The target was the molybdopterin synthase sulfur carrier subunit from Alphaproteobacteria.

Target sequence: MKIIYFSWVRERIGINHEIINLPKDINNIEKLLDFLSHKGSGYKDALSNKKVLKFSVNFEFVDITHKIKNDDEIAIFPPVTGG

Starting nanobody, numbered sequentially rather than by an antibody scheme: QVQLQESGGGTVQPGGSLKLSCSAAPEIASNILYMGWFRQAPGQEREFVAGIVAEDGFTYYADSVKGRFTISRDNAMNAVYLQMNSVKAEDTAVYYCAAIVLLHPGSPAYLKRYWGQGTQVTVSS

Every structure and outcome described here was predicted, and none rests on a binding measurement.

The first variant changed the binder's Ala109 to Ile and Tyr110 to His, both in CDR3, and predicted binding was about the same. The backbone hydrogen bond from position 109 shifted from the target's Thr81 to Pro79. Tyr110 had rested against the target's Gly82 and Gly83, whereas His found no lasting partner, suggesting that contact with this flexible tail was worth little. The starting design remained the incumbent, the best design so far.

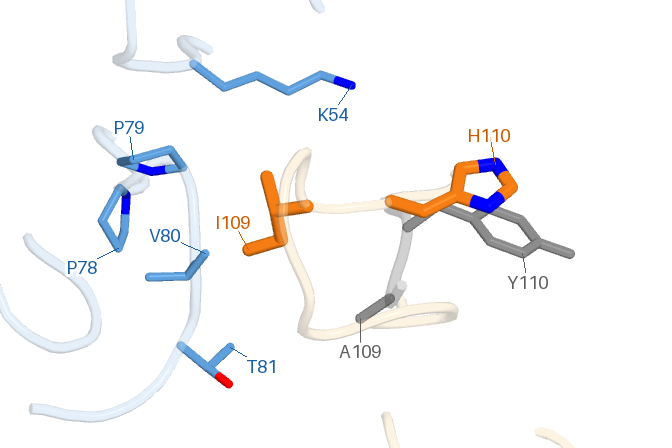
Ala109 to Ile and Tyr110 to His near target Pro79, Val80 and Thr81, with the old binder overlaid on the new pose, old side chains in gray, new ones in orange and target residues in blue. Dashes in these pictures mark polar contacts in a single prediction; the discussion ignores those that don't recur across predictions.

Changing Glu55 to Tyr in CDR2 was predicted to strengthen binding. Glu had formed a salt bridge with the target's Arg10. Tyr lay against the target's Phe6, Arg10 and Asn16 and hydrogen-bonded to the backbone of Tyr5 and Asn16. An exposed ion pair competes with water, so a ring that covered surface and reached the backbone probably offered more. This variant became the incumbent.

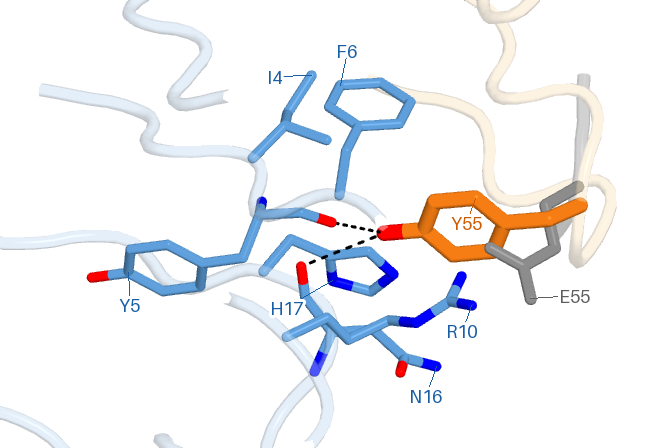
Glu55 to Tyr beside target Tyr5, Phe6, Arg10 and Asn16.

Tyr34 to Glu in CDR1, together with Phe58 to Leu in CDR2, was strongly disfavored by the calculation. Tyr34 had touched the target's Ile4, Phe6, Phe59, Glu73 and Ala75, with hydrogen bonds to Ser56 and Glu73, while Phe58 had leaned on the target's His17. The variant could not be placed reliably on the target. A carboxylate near Glu73 may have been repelled, although the lost ring at 58 could also have been responsible.

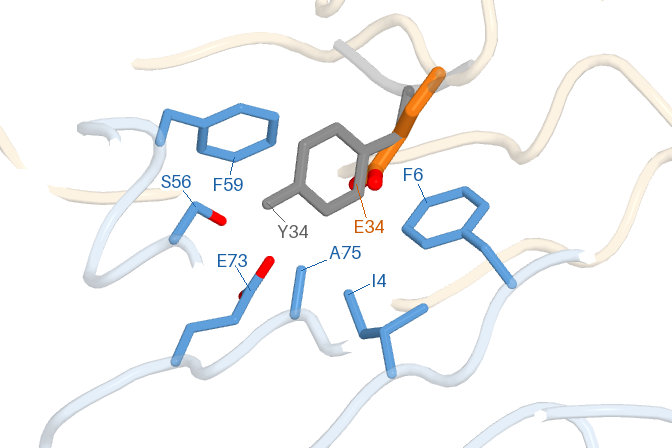
Tyr34 to Glu among target Ile4, Phe6, Ser56, Phe59, Glu73 and Ala75.

With Val53 to Leu in CDR2 and Ile100 to Met in CDR3, predicted binding was weaker. Met kept the contacts Ile had made with the target's Phe59, Phe61 and Phe77. Val had touched the target's Ile4 and Phe6, but Leu retained only Ile4. The binder's Tyr55 also lost Phe6 and its hydrogen bonds to the target backbone, so these conservative substitutions may have unsettled CDR2. Neither was kept.

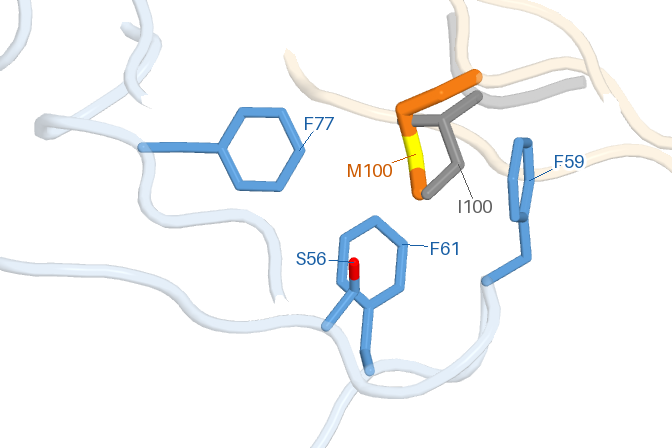
Ile100 to Met beside target Phe59, Phe61 and Phe77.

The calculation disfavored Tyr55 to His combined with Tyr110 to Asn. His55 merely grazed the target's Arg10, giving up the close fit and backbone hydrogen bonds of Tyr. Tyr110 had only brushed the target's Val80, and Asn made no persistent contact. The likelier cause was therefore position 55, where the shorter ring seemed unable to span the site.

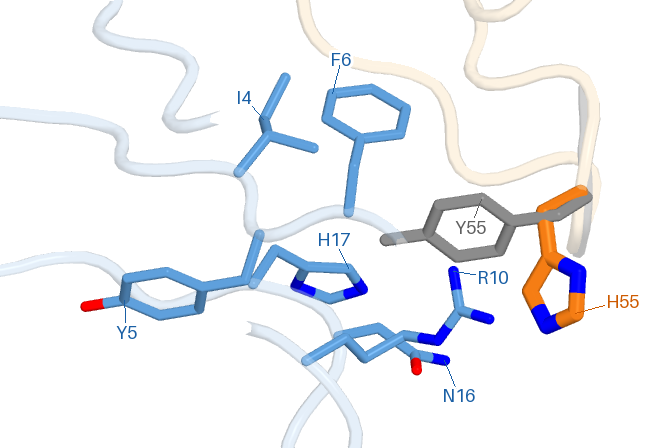
Tyr55 to His near target Tyr5, Phe6, Arg10 and Asn16.

Tyr34 to Lys, with Lys112 to Glu in CDR3, was favored by the calculation. Lys34 gave up the hydrogen bond to the target's Ser56 and the contacts with Ile4 and Ala75, but stayed against Phe6 and Phe59 and formed a salt bridge with Glu73. The binder's Phe58 also gained the target's Ile4. Position 112 only skimmed the target's Phe61, before and after. Lysine's hydrocarbon stem and charged tip plausibly suited an aromatic patch bordered by an acid, though neither substitution was tested alone. Both entered the incumbent.

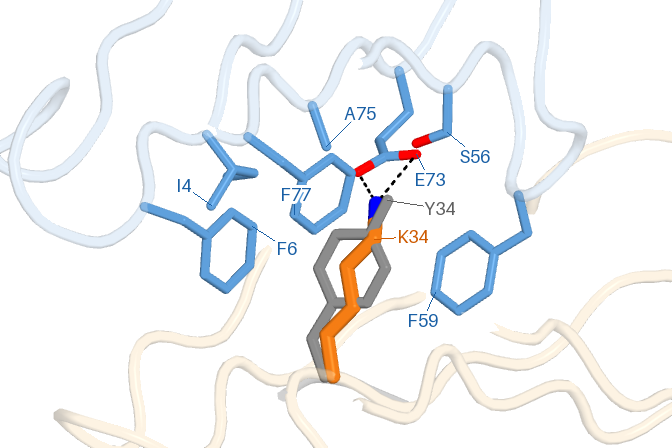
Tyr34 to Lys among target Phe6, Ser56, Phe59 and Glu73.

Returning Tyr55 to Glu was predicted to weaken binding. The salt bridge with the target's Arg10 reappeared, at the expense of the ring's packing and the hydrogen bonds to the backbone of Tyr5 and Asn16. The preference for Tyr thus held with Lys34 and Glu112 present, and Tyr55 stayed.

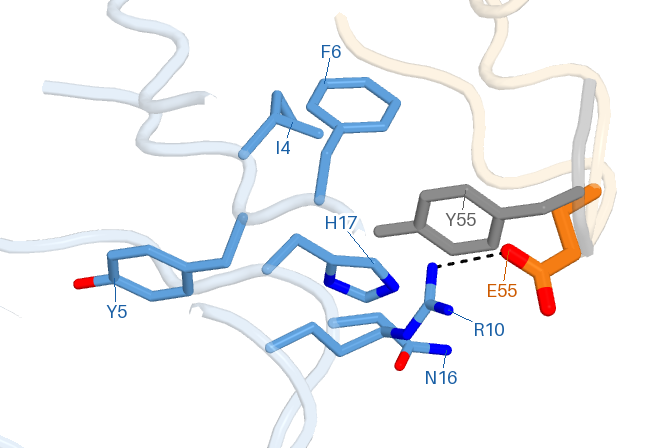
Tyr55 to Glu beside target Phe6, Arg10 and Asn16.

For Asp56 to Glu in CDR2 and Leu111 to Glu in CDR3, predicted binding was much weaker. Asp56 had hydrogen-bonded to the target's Asn16 and His17, and Leu111 had nestled among the target's Lys54, Phe61, Phe77 and Val80. No dependable model of the complex emerged. Burying a charge in that largely nonpolar site was probably costly, even with Lys54 nearby, and the longer acid at 56 may have added to the harm.

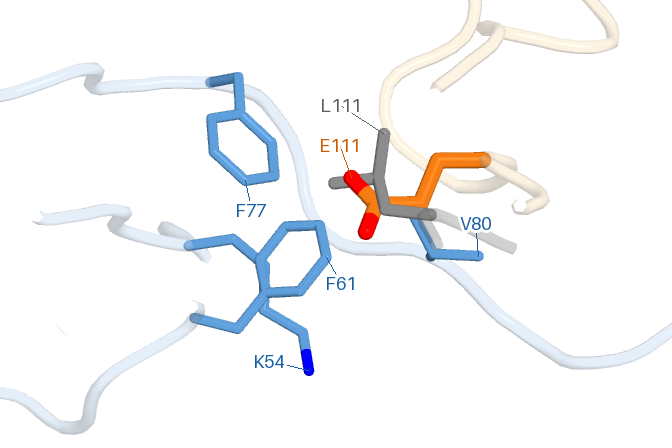
Leu111 to Glu among target Lys54, Phe61, Phe77 and Val80.

A variant combining Phe58 to Gln with the CDR3 substitutions Ala99 to Val and Ser107 to Tyr was predicted to weaken binding greatly. Phe58 had covered the target's Ile4 and His17, while Ala99 and Ser107 had only fleeting contact with the target's Phe59 and Gly82, respectively. The binder's position became uncertain. Losing the ring was a plausible cause, but the bulkier CDR3 residues might also have distorted their loop.

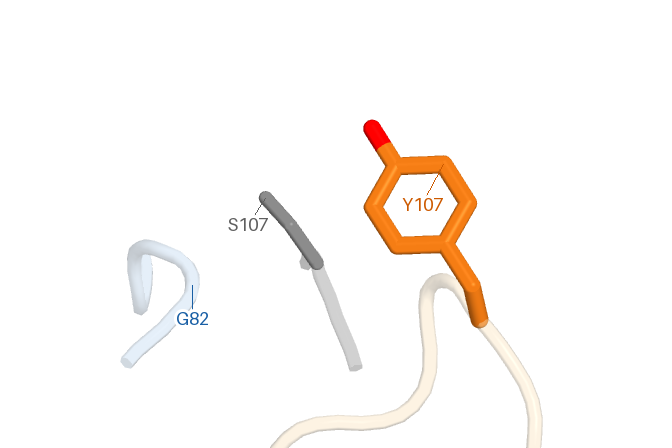
Ser107 to Tyr near target Gly82, with the variant overlaid on the earlier design's pose.

Val53 to His with Phe58 to Leu was also heavily disfavored by the calculation, which gave no trustworthy binding arrangement. Both original residues had touched the target's Ile4, with Val53 also meeting Phe6 and Phe58 meeting His17. A larger, polar His may have fitted this hydrophobic spot poorly. Every removal of the ring at 58 had now accompanied a large predicted loss, though always alongside other substitutions.

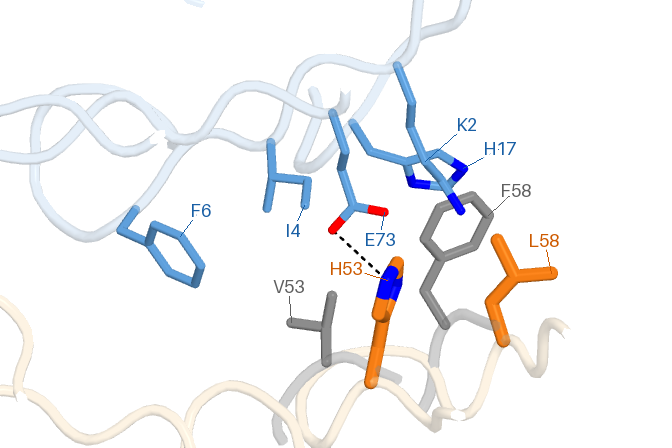
Val53 to His and Phe58 to Leu near target Ile4, Phe6 and His17.

Predicted binding was stronger with Asn31 to Gly in CDR1 and Phe58 to Tyr. Tyr preserved the ring's contacts with the target's Ile4 and His17, and position 31 had no regular partner in either form. The contacts did not explain the gain. Glycine may have eased the loop's shape, or the hydroxyl may have suited a partly exposed site. Both substitutions were carried forward.

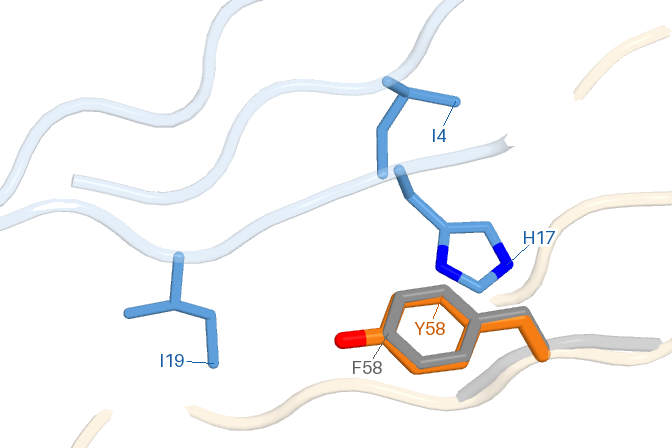
Phe58 to Tyr beside target Ile4, His17 and Ile19.

The calculation favored a variant with Met35 to Phe in CDR1 and Pro108 to Arg and Arg113 to Asn in CDR3. Position 35 remained in marginal contact with the target's Phe59, and position 108 lost its light touch on the target's Thr81 and Gly82. Asn113 stayed against the target's Phe61, replacing the salt bridge to Glu60 with hydrogen bonds to Glu60 and the backbone of Phe59. Meanwhile, the binder's framework Arg46 gained a salt bridge with Glu60. The shorter side chain may have let this polar network form, though the credit could not be divided. This variant became the incumbent.

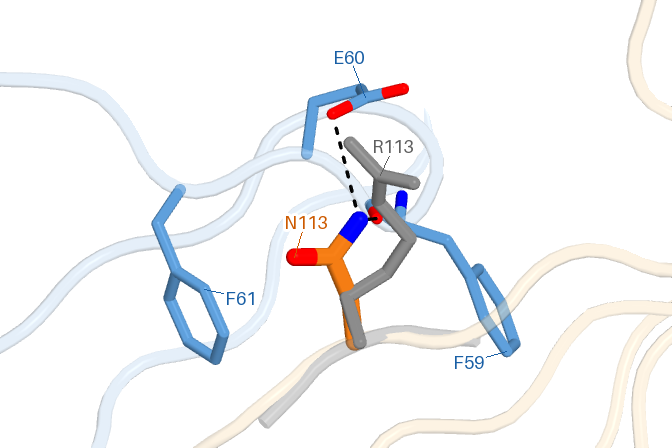
Arg113 to Asn beside target Phe59, Glu60 and Phe61.

Phe35 to Leu, Leu111 to Ser and Glu112 to Pro together made predicted binding far weaker, and the complex could no longer be modelled with confidence. Positions 35 and 112 had been peripheral, brushing the target's Phe59 and Phe61, respectively. Ser was probably too small and polar to replace Leu111 among the target's Lys54, Phe61, Phe77 and Val80, echoing the variant with Glu there. Proline may also have strained the CDR3 backbone.

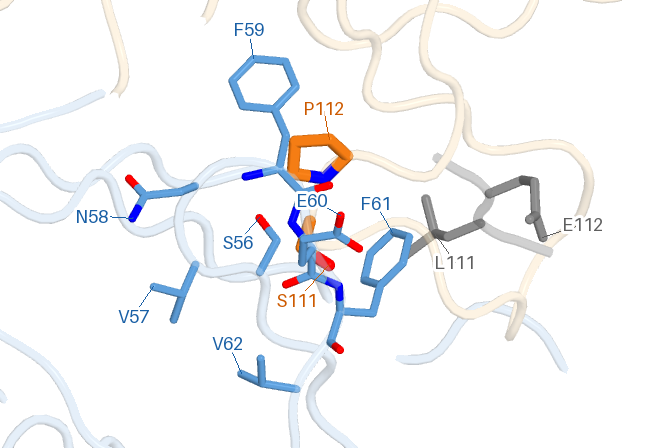
Leu111 to Ser and Glu112 to Pro near target Phe59, Glu60 and Phe61, with the variant overlaid on the earlier design's pose.

Pro105 to Asp in CDR3 left predicted binding essentially unchanged. Neither residue engaged the target consistently, so the added charge presumably faced solvent. The incumbent stayed as it was.

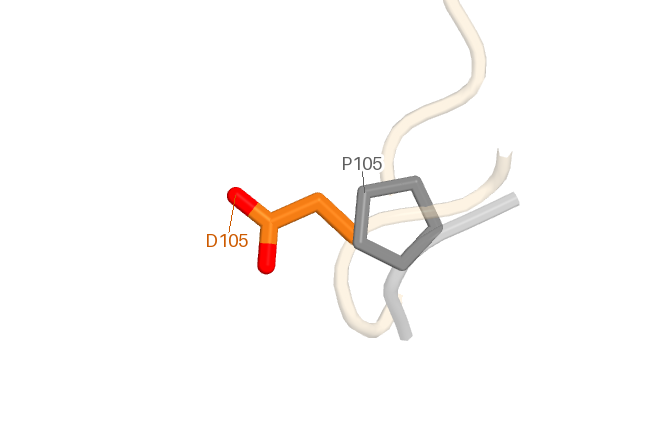
Pro105 to Asp, with no target residue close enough to be drawn.

Pairing His104 to Arg with Pro105 to Asp was neither favored nor disfavored by the calculation. Both CDR3 positions lacked stable target contacts before and after, which suggested that the new charges had nothing on the target to pair with. The pair was not adopted.

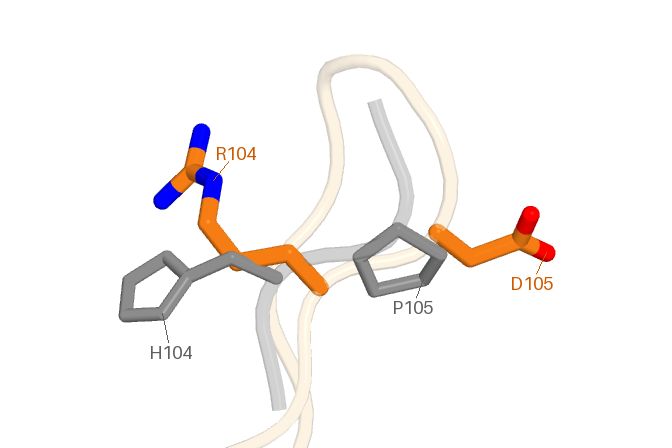
His104 to Arg and Pro105 to Asp, with no target residue near enough to show.

Val101 to Ala in CDR3 made no appreciable difference to predicted binding. Although it neighbored the binder's Ile100, an interface residue, position 101 had no sustained contact as Val or Ala, so trimming it apparently cost nothing. Val was retained.

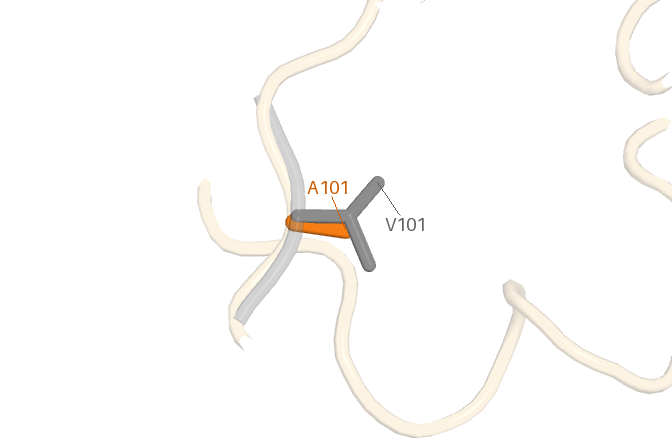
Val101 to Ala, with no target residue within drawing range.

When Val101 to Ala was combined with His104 to Arg, predicted binding again held level. Neither position acquired a target partner, in keeping with a tolerant stretch of CDR3, and the incumbent stood.

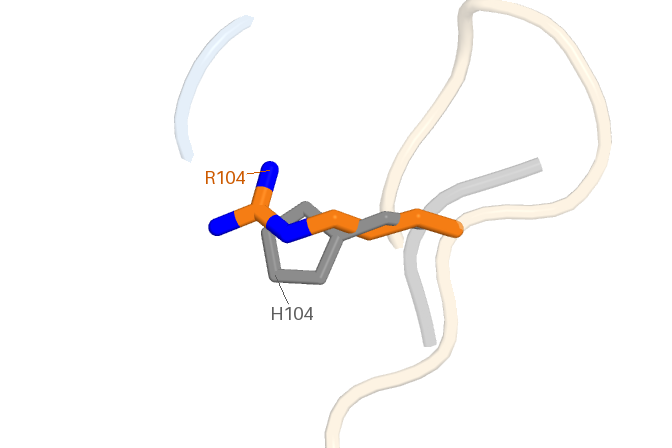
His104 to Arg, with no target residue close enough to appear.

Lys34 to Arg with Ala99 to Phe was predicted to weaken binding. Arg kept the contacts with the target's Phe6 and Phe59 and the salt bridge to Glu73, while adding Ala75 and a hydrogen bond to Ser56. Phe99, like Ala, hardly met the target's Phe59. However, the binder's Val53 lost the target's Phe6, and Tyr58 lost the target's Ile4. The extra bulk at either position may have displaced CDR2, outweighing the local gains, and the variant was set aside.

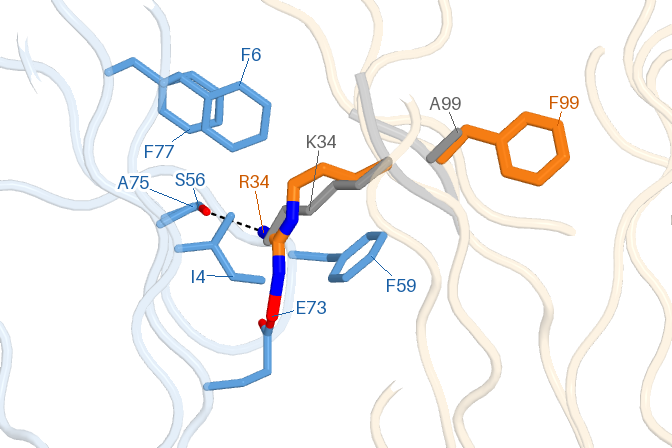
Lys34 to Arg and Ala99 to Phe near target Phe6, Ser56, Phe59, Glu73 and Ala75.

Ala98 to Ile in CDR3 was disfavored by the calculation. Both residues sat against the target's Phe59, but with Ile the binder's Arg46 lost its salt bridge to Glu60, Tyr58 came away from Ile4, and framework Tyr61 lost a backbone hydrogen bond to the target's Lys2. The larger side chain probably acted as a wedge, loosening contacts far from itself. Ala98 was kept.

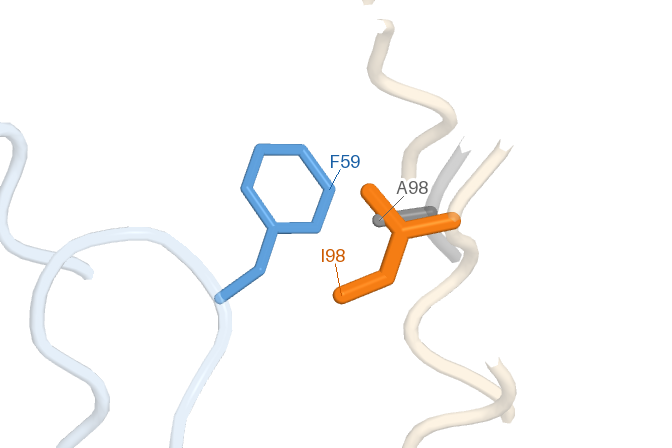
Ala98 to Ile beside target Phe59.

The best design overall was the incumbent established by the variant that introduced Phe35, Arg108 and Asn113. It also carried Gly31, Lys34, Tyr55, Tyr58 and Glu112 from earlier variants. Its predicted binding was much stronger than that of the starting design, and its interface was modelled with confidence.

Final sequence: QVQLQESGGGTVQPGGSLKLSCSAAPEIASGILKFGWFRQAPGQEREFVAGIVAYDGYTYYADSVKGRFTISRDNAMNAVYLQMNSVKAEDTAVYYCAAIVLLHPGSRAYLENYWGQGTQVTVSS

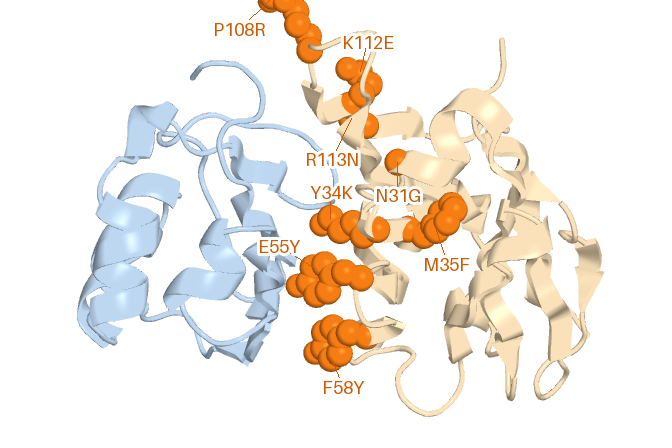
The whole final complex, with the target in pale blue, the binder in pale orange and side chains that differ from the start as orange spheres.

Taken together, the predictions favored a binder that covered the target's hydrophobic face of Ile4, Phe6, Phe59, Phe61 and Phe77 with closely fitting side chains. The binder's Leu33, Phe38, Val53, Ala98, Ile100 and Leu111 did much of this work, with a small residue preferred at 98 and a nonpolar one apparently needed at 111. In CDR2, the predictions favored Tyr at 55, which reached the target backbone near Arg10, and an aromatic ring at 58 over the target's Ile4 and His17. Around the rim, the favored design paired its Lys34 with the target's Glu73, its Asp56 with Asn16 and His17, and its Arg46, Asn113 and Trp115 with Glu60.

The predictions argued against Glu or His at 55 and extra bulk at 98. Less directly, because these came in combination, they argued against an acid or Arg at 34, larger residues at 53 or 99, loss of the ring at 58 and polar residues at 111. The substitutions tried at 101, 104 and 105 mattered little. Added contacts at a substituted position were no guarantee of stronger predicted binding when the rest of the interface shifted to accommodate them.